Researcher: The target is a NIF system FeS cluster assembly NifU N-terminal domain-containing protein from the Patescibacteria group.

Target sequence: MRGFYGEVILDHYRFPRNRGKIARADFHAEEENDFCGDMVEVSGIVKKGKIKEIKFRGKGCVISQAAASLLTCYAAKKSAAQIKKMGAEDMQKLLGINLSLTRLKCAELSLVTLKKALALKK

Starting nanobody binder, numbered sequentially: QVQLVESGGGLVQAGGSLRLSCAASGFTLDSEIVHWYRQAPGKEREWVAAILFFVDSTHYADSVKGRFTISRDNAKNTVYLQMNSLKPEDTAVYYCNVEEITSRRLPPNYWGQGTQVTVSA

Computed backbone of the complex, before any changes:
């Protein structure tokens, strides 16, 4: 783990991938993290049981926004079942850092939001 | 059966080039992080480079930036390390390491066997 993960986090914070909203999405949700006040909205399209397109919007700390960008890159072409199995440890792997318990809630916000969105999908 | 095999090491004069390969079998590289590390005699293993498959980005230690290039060939399920402008301080055993995000196909912190690179003055 080490210095290059700082570059990844800053890059995804400064230049988020998949930022936006999908107007006629198959899944959509938003969540706020009461601890740090961060917010993430996730929307996307599912085809053949896998995420075909996914976008996010949000505001908050570097960790929560970079995590959302990284997660949306990772989640493309994954099934809802694959995402459902993810947890805090997986978000730490995506960010390449070990986080305190309080900072983990910031890292997990995008994952919690995506899981909520996929669970609400018709 | 899961396997990682490094190859391409050897003896080369300073200023020369080598291309290392890390071939994966028994699983397909698609969303992993693949690292190159190296270890010189009597020294700690040090990180050299990484490729993040899920975002297709590459990253390098300061000591090798501009001289080494990590890349992949998906058809061959292989990651490469192109090493140019080699220096005697690049002498080490080079290891590839695959880090999975969610899959459990590999043991945690999985490594190949290593390939020796020796750079003579």
């Amino acid at each position: 783990m080490r210095g290059f993960y700082g570059e990844v986090i800053l890059d995804h914070y400064r230049f988020p991938r998949n930022r936006g909203k999908i107007a006629r999405a198959d899944f959509h949700a938003e969540e706020e993290n009461d601890f740090c006040g961060d917010m993430v909205e996730v929307s996307g399209i599912v085809k053949k049981g896998k995420i075909k397109e996914i976008k996010f919007r949000g505001k908050g700390c570097v960790i929560s926004q970079a995590a959302a960008s990284l997660l949306t890159c990772y989640a493309a072409k994954k099934s809802a079942a694959q995402i459902k199995k993810m947890g805090a440890e997986d978000m730490q792997k995506l960010l390449g850092i070990n986080l305190s318990l309080t900072r983990l809630k910031c890292a997990e916000l995008s994952l919690v939001t995506l899981k909520k969105a996929l669970a609400l999908k018709k | 059966q899961v396997q990682l095999v490094e190859s391409g090491g050897g003896l080369v004069q300073a200023g020369g080039s080598l291309r290392l390969s890390c071939a994966a079998s028994g699983f397909t590289l698609d969303s992993e992080i693949v690292h190159w590390y190296r270890q010189a005699p009597g020294k700690e293993r040090e990180w050299v480079a990484a490729i993040l498959f899920f975002v297709d980005s590459t990253h390098y230690a300061d000591s090798v930036k501009g001289r080494f290039t990590i890349s992949r060939d998906n058809a061959k399920n292989t990651v490469y390390l192109q090493m140019n402008s080699l220096k005697p301080e690049d002498t080490a055993v080079y290891y590839c390491n695959v880090e999975e995000i969610t899959s459990r196909r590999l043991p945690p912190n999985y490594w190949g066997q290593g390939t020796q690179v020796t750079v003579s003055a």

Modeller: Every structure and effect on binding here is a computational prediction, not a measurement.

Researcher: Can I order Ile33→Trp + Phe53→Trp + Glu99→Arg without worrying about losing binding?

Modeller: No, predicted binding drops sharply. Binder Ile33 in CDR1 rests against target Tyr5, while Phe53 in CDR2 and Glu99 in CDR3 contribute little contact. The mutant has no reliable placement. Added bulk or the charge reversal could be responsible.

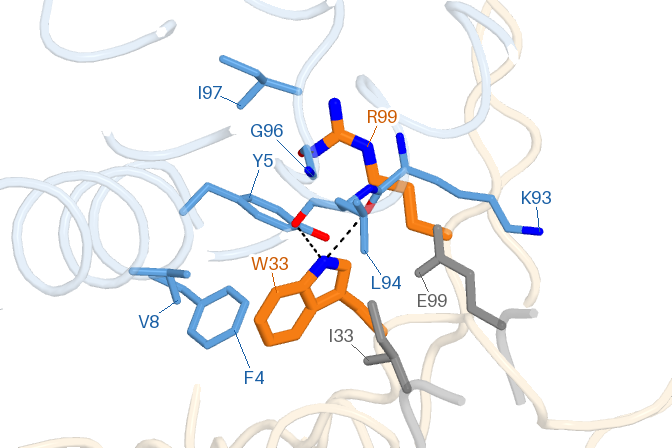
Ile33→Trp and Glu99→Arg near target Tyr5 and Lys93, with old side chains gray, new ones orange and target residues blue. Dashes in these pictures mark polar contacts in a single prediction; only those that persist from model to model count as bonds in the text.

Researcher: Is binding stronger or weaker with Val55→Ala?

Modeller: Stronger, by prediction. This CDR2 position keeps touching target Cys73, and neighbouring binder Phe54 now reaches Cys73 too. The smaller side chain may let the loop settle closer. This becomes the current lead.

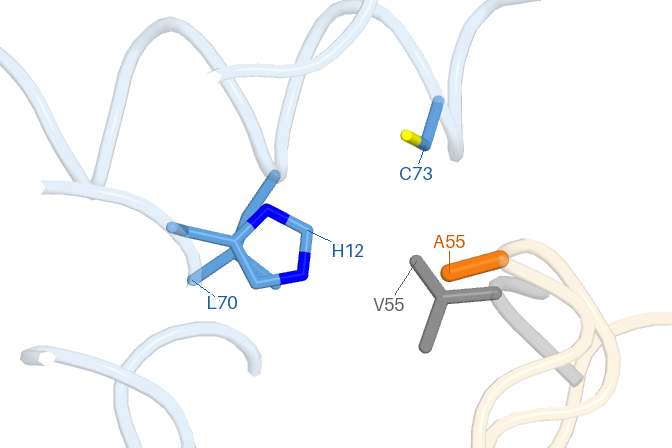
Val55→Ala with target His12, Leu70 and Cys73.

Researcher: I'm thinking about Arg104→Gly. Worth it?

Modeller: Not for binding; no real change is expected. Neither residue makes a lasting target contact from this CDR3 position, so there seems little to lose. Arg104 stays.

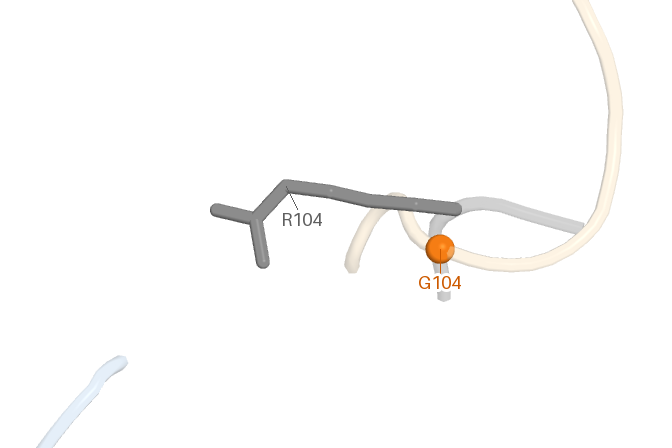
Arg104→Gly, with no target residue close enough to draw.

Researcher: Say we engineer in Ala50→Pro. Gain, loss or no real change?

Modeller: A large predicted loss. Binder Ala50, at the start of CDR2, lies against target Phe4, and with proline the complex becomes uncertain. Proline lacks a backbone NH and may distort the strand supporting that contact.

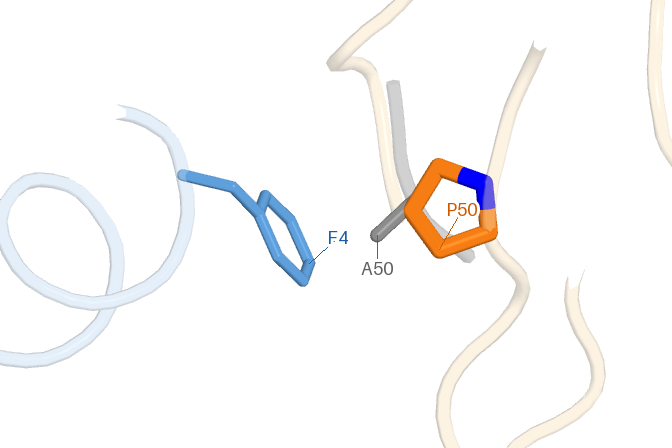
Ala50→Pro beside target Phe4.

Researcher: Does Ile33→Leu + Leu52→His + Phe54→Leu leave affinity intact?

Modeller: No, computed affinity falls steeply. In the current lead, Ile33 meets target Phe4, Leu52 meets Phe4 and Val8, and Phe54 meets Cys73, Tyr74 and Leu94. No convincing arrangement survives. These largely hydrophobic contacts may need both shape and nonpolar character, though no single mutation can be blamed.

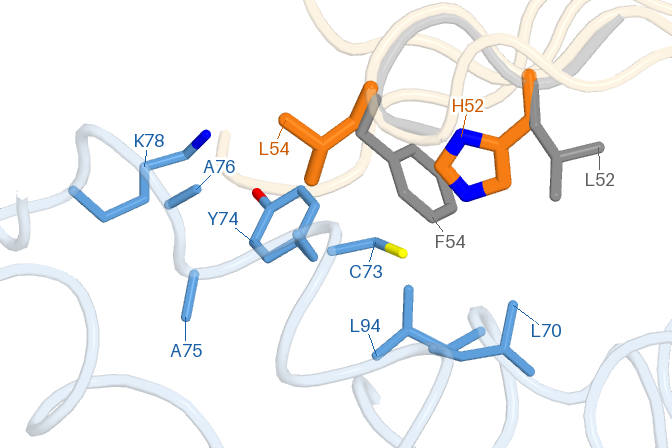
Phe54→Leu and Leu52→His, overlaid on the earlier pose, near target Cys73, Tyr74 and Leu94.

Researcher: Can I safely order Ser31→Tyr + Leu52→Phe + Thr102→Asp?

Modeller: No, binding likely drops. In CDR1, Tyr31 trades serine's hydrogen bond to target Lys78 for one to the Ala76 backbone. Binder Phe52 adds contact with target Leu70. In CDR3, Asp102 gives up threonine's contacts with target Tyr74 and Met86 and sits near the like-charged Asp90. With mixed changes, the cause is unclear.

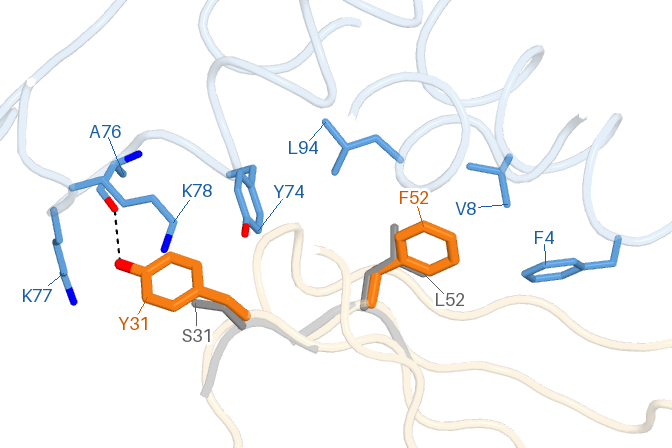
Leu52→Phe and Ser31→Tyr with target Phe4, Val8, Tyr74 and Lys78.

Researcher: Stronger or weaker with Phe54→Gly?

Modeller: Much weaker, as modelled. The ring's contacts with target Cys73, Tyr74 and Leu94 shrink to a graze of Cys73. Binder Phe53 moves onto Tyr74 and Leu94 but apparently cannot compensate, and Ile101 loses Leu94.

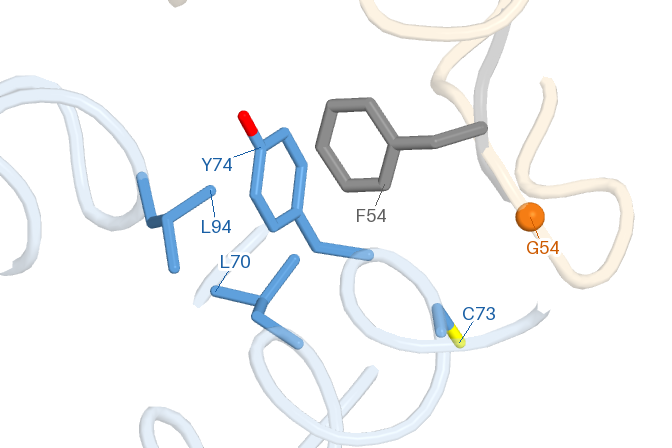
Phe54→Gly with target Leu70, Cys73, Tyr74 and Leu94.

Researcher: Is Thr102→Asp worth trying alone?

Modeller: Probably, yes. A gain is predicted, despite losing threonine's hydrogen bond to target Tyr74 and placing a negative charge near target Asp90. Binder Ser103 gains contact with Glu89 and a backbone hydrogen bond to Asp90, and binder Glu99 bonds to Tyr5, though Ile101 loses its backbone bond to Lys93. A CDR3 rearrangement may outweigh the repulsion.

This becomes the current lead, and suggests that Ser31→Tyr, Leu52→Phe or both caused the earlier decline.

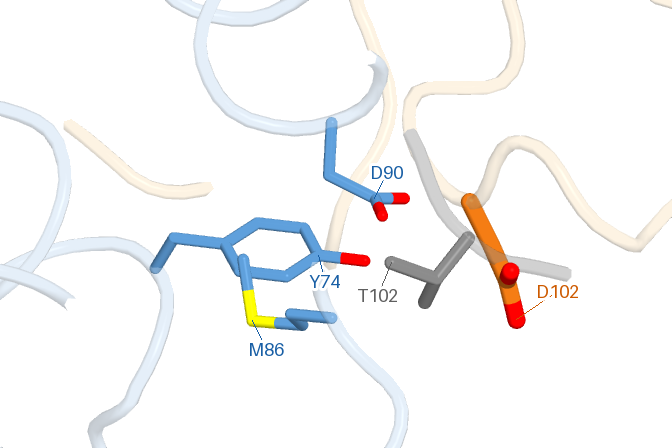
Thr102→Asp with target Tyr74, Met86 and Asp90.

Researcher: Suppose we introduce Phe54→Ile. Gain, loss or neither?

Modeller: A heavy computed loss. Binder Phe54 now spans target Leu70, Cys73, Tyr74 and Leu94, whereas isoleucine yields no dependable complex. Hydrophobicity alone seems insufficient; this patch probably needs the broad, flat ring.

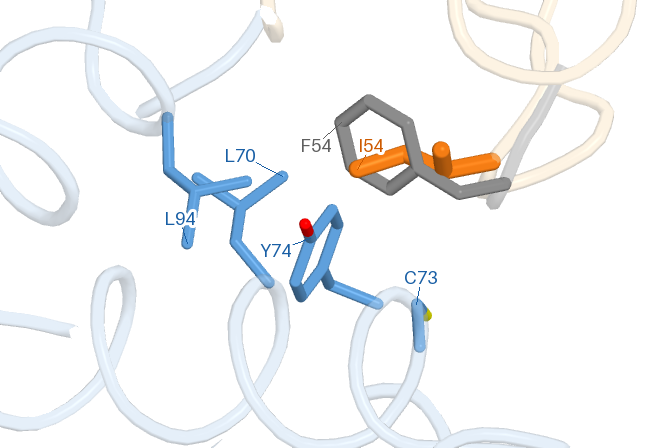
Phe54→Ile with target Leu70, Cys73, Tyr74 and Leu94.

Researcher: Does affinity survive Ser57→Arg?

Modeller: No, predicted affinity plummets. Binder Ser57 in CDR2 only brushes target His12 and Arg17, and the mutant cannot be placed with confidence. A long, positive side chain may crowd this spot or repel Arg17.

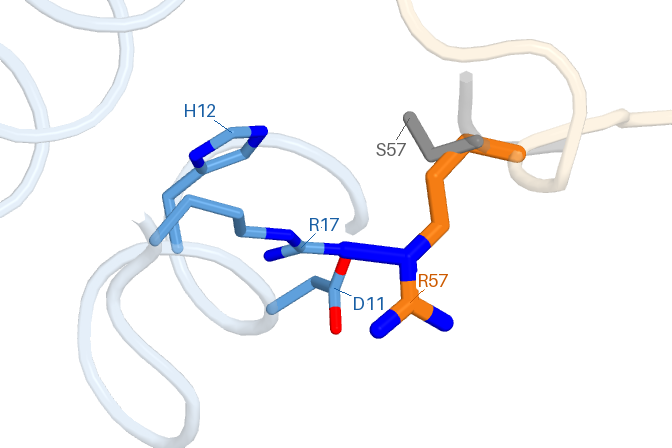
Ser57→Arg with target Asp11, His12 and Arg17.

Researcher: Can I order Leu52→Gly + Arg104→Lys + Pro108→Ala without risking binding?

Modeller: No, a major drop is expected, with no trustworthy pose. Binder Leu52 covers target Phe4 and Val8, and Arg104 now forms a salt bridge with Asp90 and a hydrogen bond to the Lys85 backbone. Pro108 in CDR3 just skims Lys93. Stripping away leucine's hydrophobic surface is a plausible cause, but it isn't isolated.

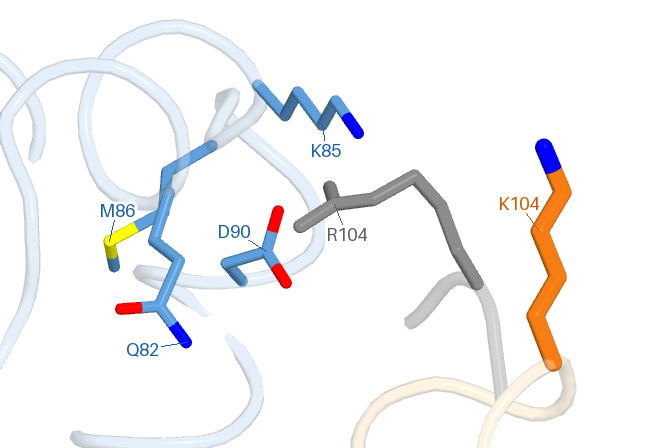
Arg104→Lys, overlaid on the earlier pose, near target Lys85 and Asp90.

Researcher: Pick the word for His59→Met + Glu100→Ala + Ile101→Tyr: stronger or weaker?

Modeller: Far weaker, by prediction. Binder His59 in CDR2 contacts target Phe4, Val8 and Asp11. In CDR3, Glu100 makes a backbone hydrogen bond with target Lys93, and Ile101 nestles against Tyr74, Lys93 and Leu94. The mutant's placement is unresolved, perhaps because two contact patches change at once.

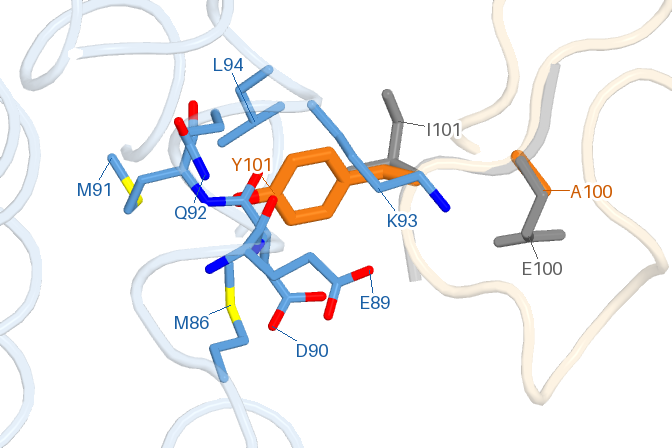
Ile101→Tyr and Glu100→Ala, overlaid on the earlier pose, near target Asp90, Lys93 and Leu94.

Researcher: What about Glu99→Gly? Worth it?

Modeller: Probably not; binding is predicted to fall a long way. Binder Glu99 hydrogen-bonds to target Tyr5, and glycine leaves no credible pose. Removing the whole side chain may loosen the base of CDR3, so that bond need not be the explanation.

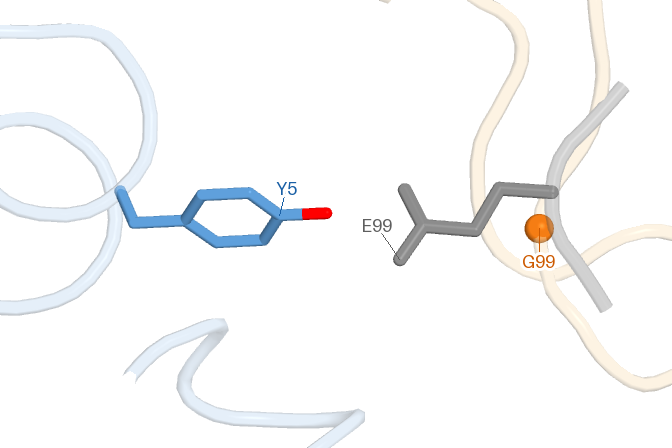
Glu99→Gly beside target Tyr5.

Researcher: Say we make Leu106→Arg. Gain, loss or no change?

Modeller: A predicted gain, making this the current lead. Neither side chain consistently touches the target from this CDR3 position. Meanwhile binder Ile101 loses contact with target Lys93, and Arg104 loses its bond to Lys85 while sitting near that positive charge. The contacts don't explain the improvement.

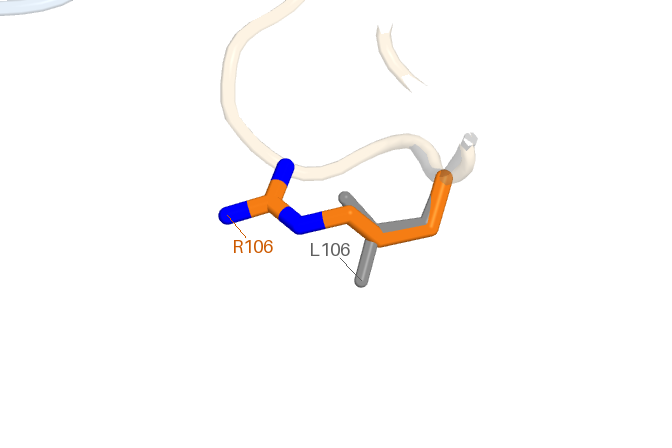
Leu106→Arg, with no target residue close enough to draw.

Researcher: Does Ser31→Asn leave affinity intact?

Modeller: No, modelled affinity drops greatly. Yet asparagine, like serine, touches target Tyr74 and hydrogen-bonds to Lys78, so the contacts offer no reason. Since the tyrosine mutant also declined, this position may prefer a small residue.

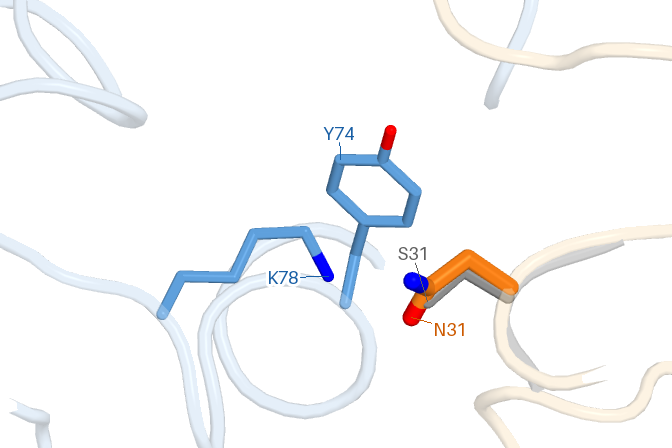
Ser31→Asn with target Tyr74 and Lys78.

Researcher: Can I order Ser57→Ile + Glu99→Val + Asp102→Gly without losing binding?

Modeller: Yes, binding is predicted to improve. Binder Ile57 lightly touches target His12, Arg17 and Cys73. Val99 exchanges the Tyr5 hydrogen bond for contact with target Lys93. Gly102 removes the like charge beside target Asp90 and bonds to it through the backbone.

Binder Ile33 also gains Leu94 and framework Trp47 gains Gly3 and Glu7, while Ser31 loses Tyr74, Leu52 loses Val8 and Phe54 loses Leu70. Charge relief may help, but no mutation can take sole credit. All three are kept.

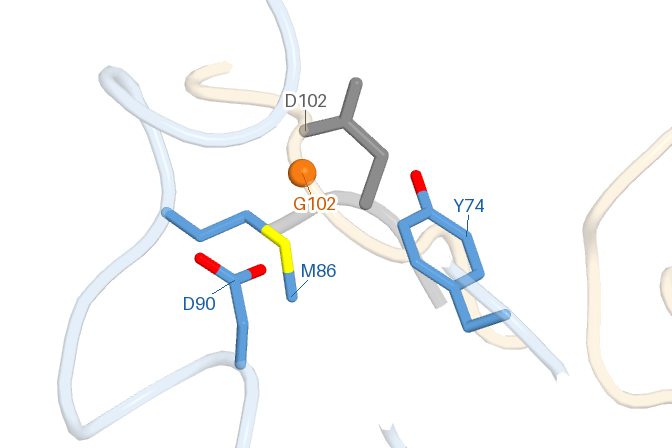
Asp102→Gly with target Tyr74, Met86 and Asp90.

Researcher: Which design comes out best?

Modeller: That last mutant, carrying Val55→Ala + Ser57→Ile + Glu99→Val + Thr102→Gly + Leu106→Arg relative to the start. Its predicted binding is far better, and its modelled interface is confident.

Final sequence: QVQLVESGGGLVQAGGSLRLSCAASGFTLDSEIVHWYRQAPGKEREWVAAILFFADITHYADSVKGRFTISRDNAKNTVYLQMNSLKPEDTAVYYCNVVEIGSRRRPPNYWGQGTQVTVSA

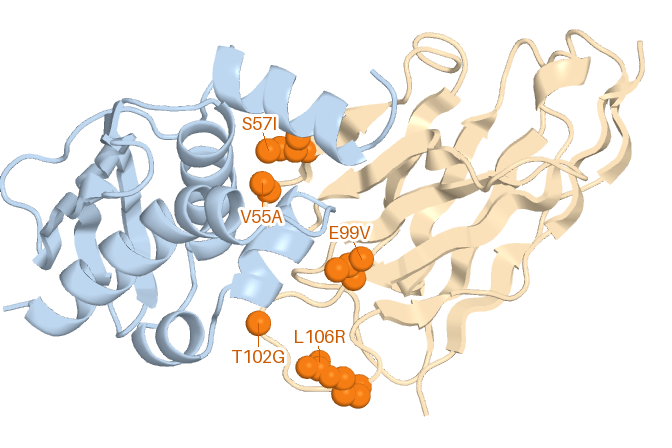
The final complex, with the target pale blue, the binder pale orange and side chains differing from the start as orange spheres.

Researcher: What does this target want from a binder?

Modeller: The predictions favor covering two hydrophobic patches on its helices. Target Phe4 is surrounded by binder His35, Trp47, Ala50, Leu52 and His59, with a nearby salt bridge from Lys65 to target Glu7. The patch of target Cys73, Tyr74 and Leu94 suits an aromatic ring at binder position 54, a small residue at 55, and nonpolar Ile33 and Ile101.

Around the edges, they favor binder Ser31 bonding to target Lys78, and CDR3 backbone hydrogen bonds to Tyr74, Asp90 and Lys93. Binder Ile57, Val99 and Gly102 are supported only as a set, and Arg106 helps without a clear contact.

They argue against replacing Phe54 with glycine or isoleucine, enlarging Ser31, or putting proline at 50, arginine at 57 or glycine at 99. Every mutant altering Ile33, Leu52, His59 or Ile101 also fares worse, though always alongside other mutations.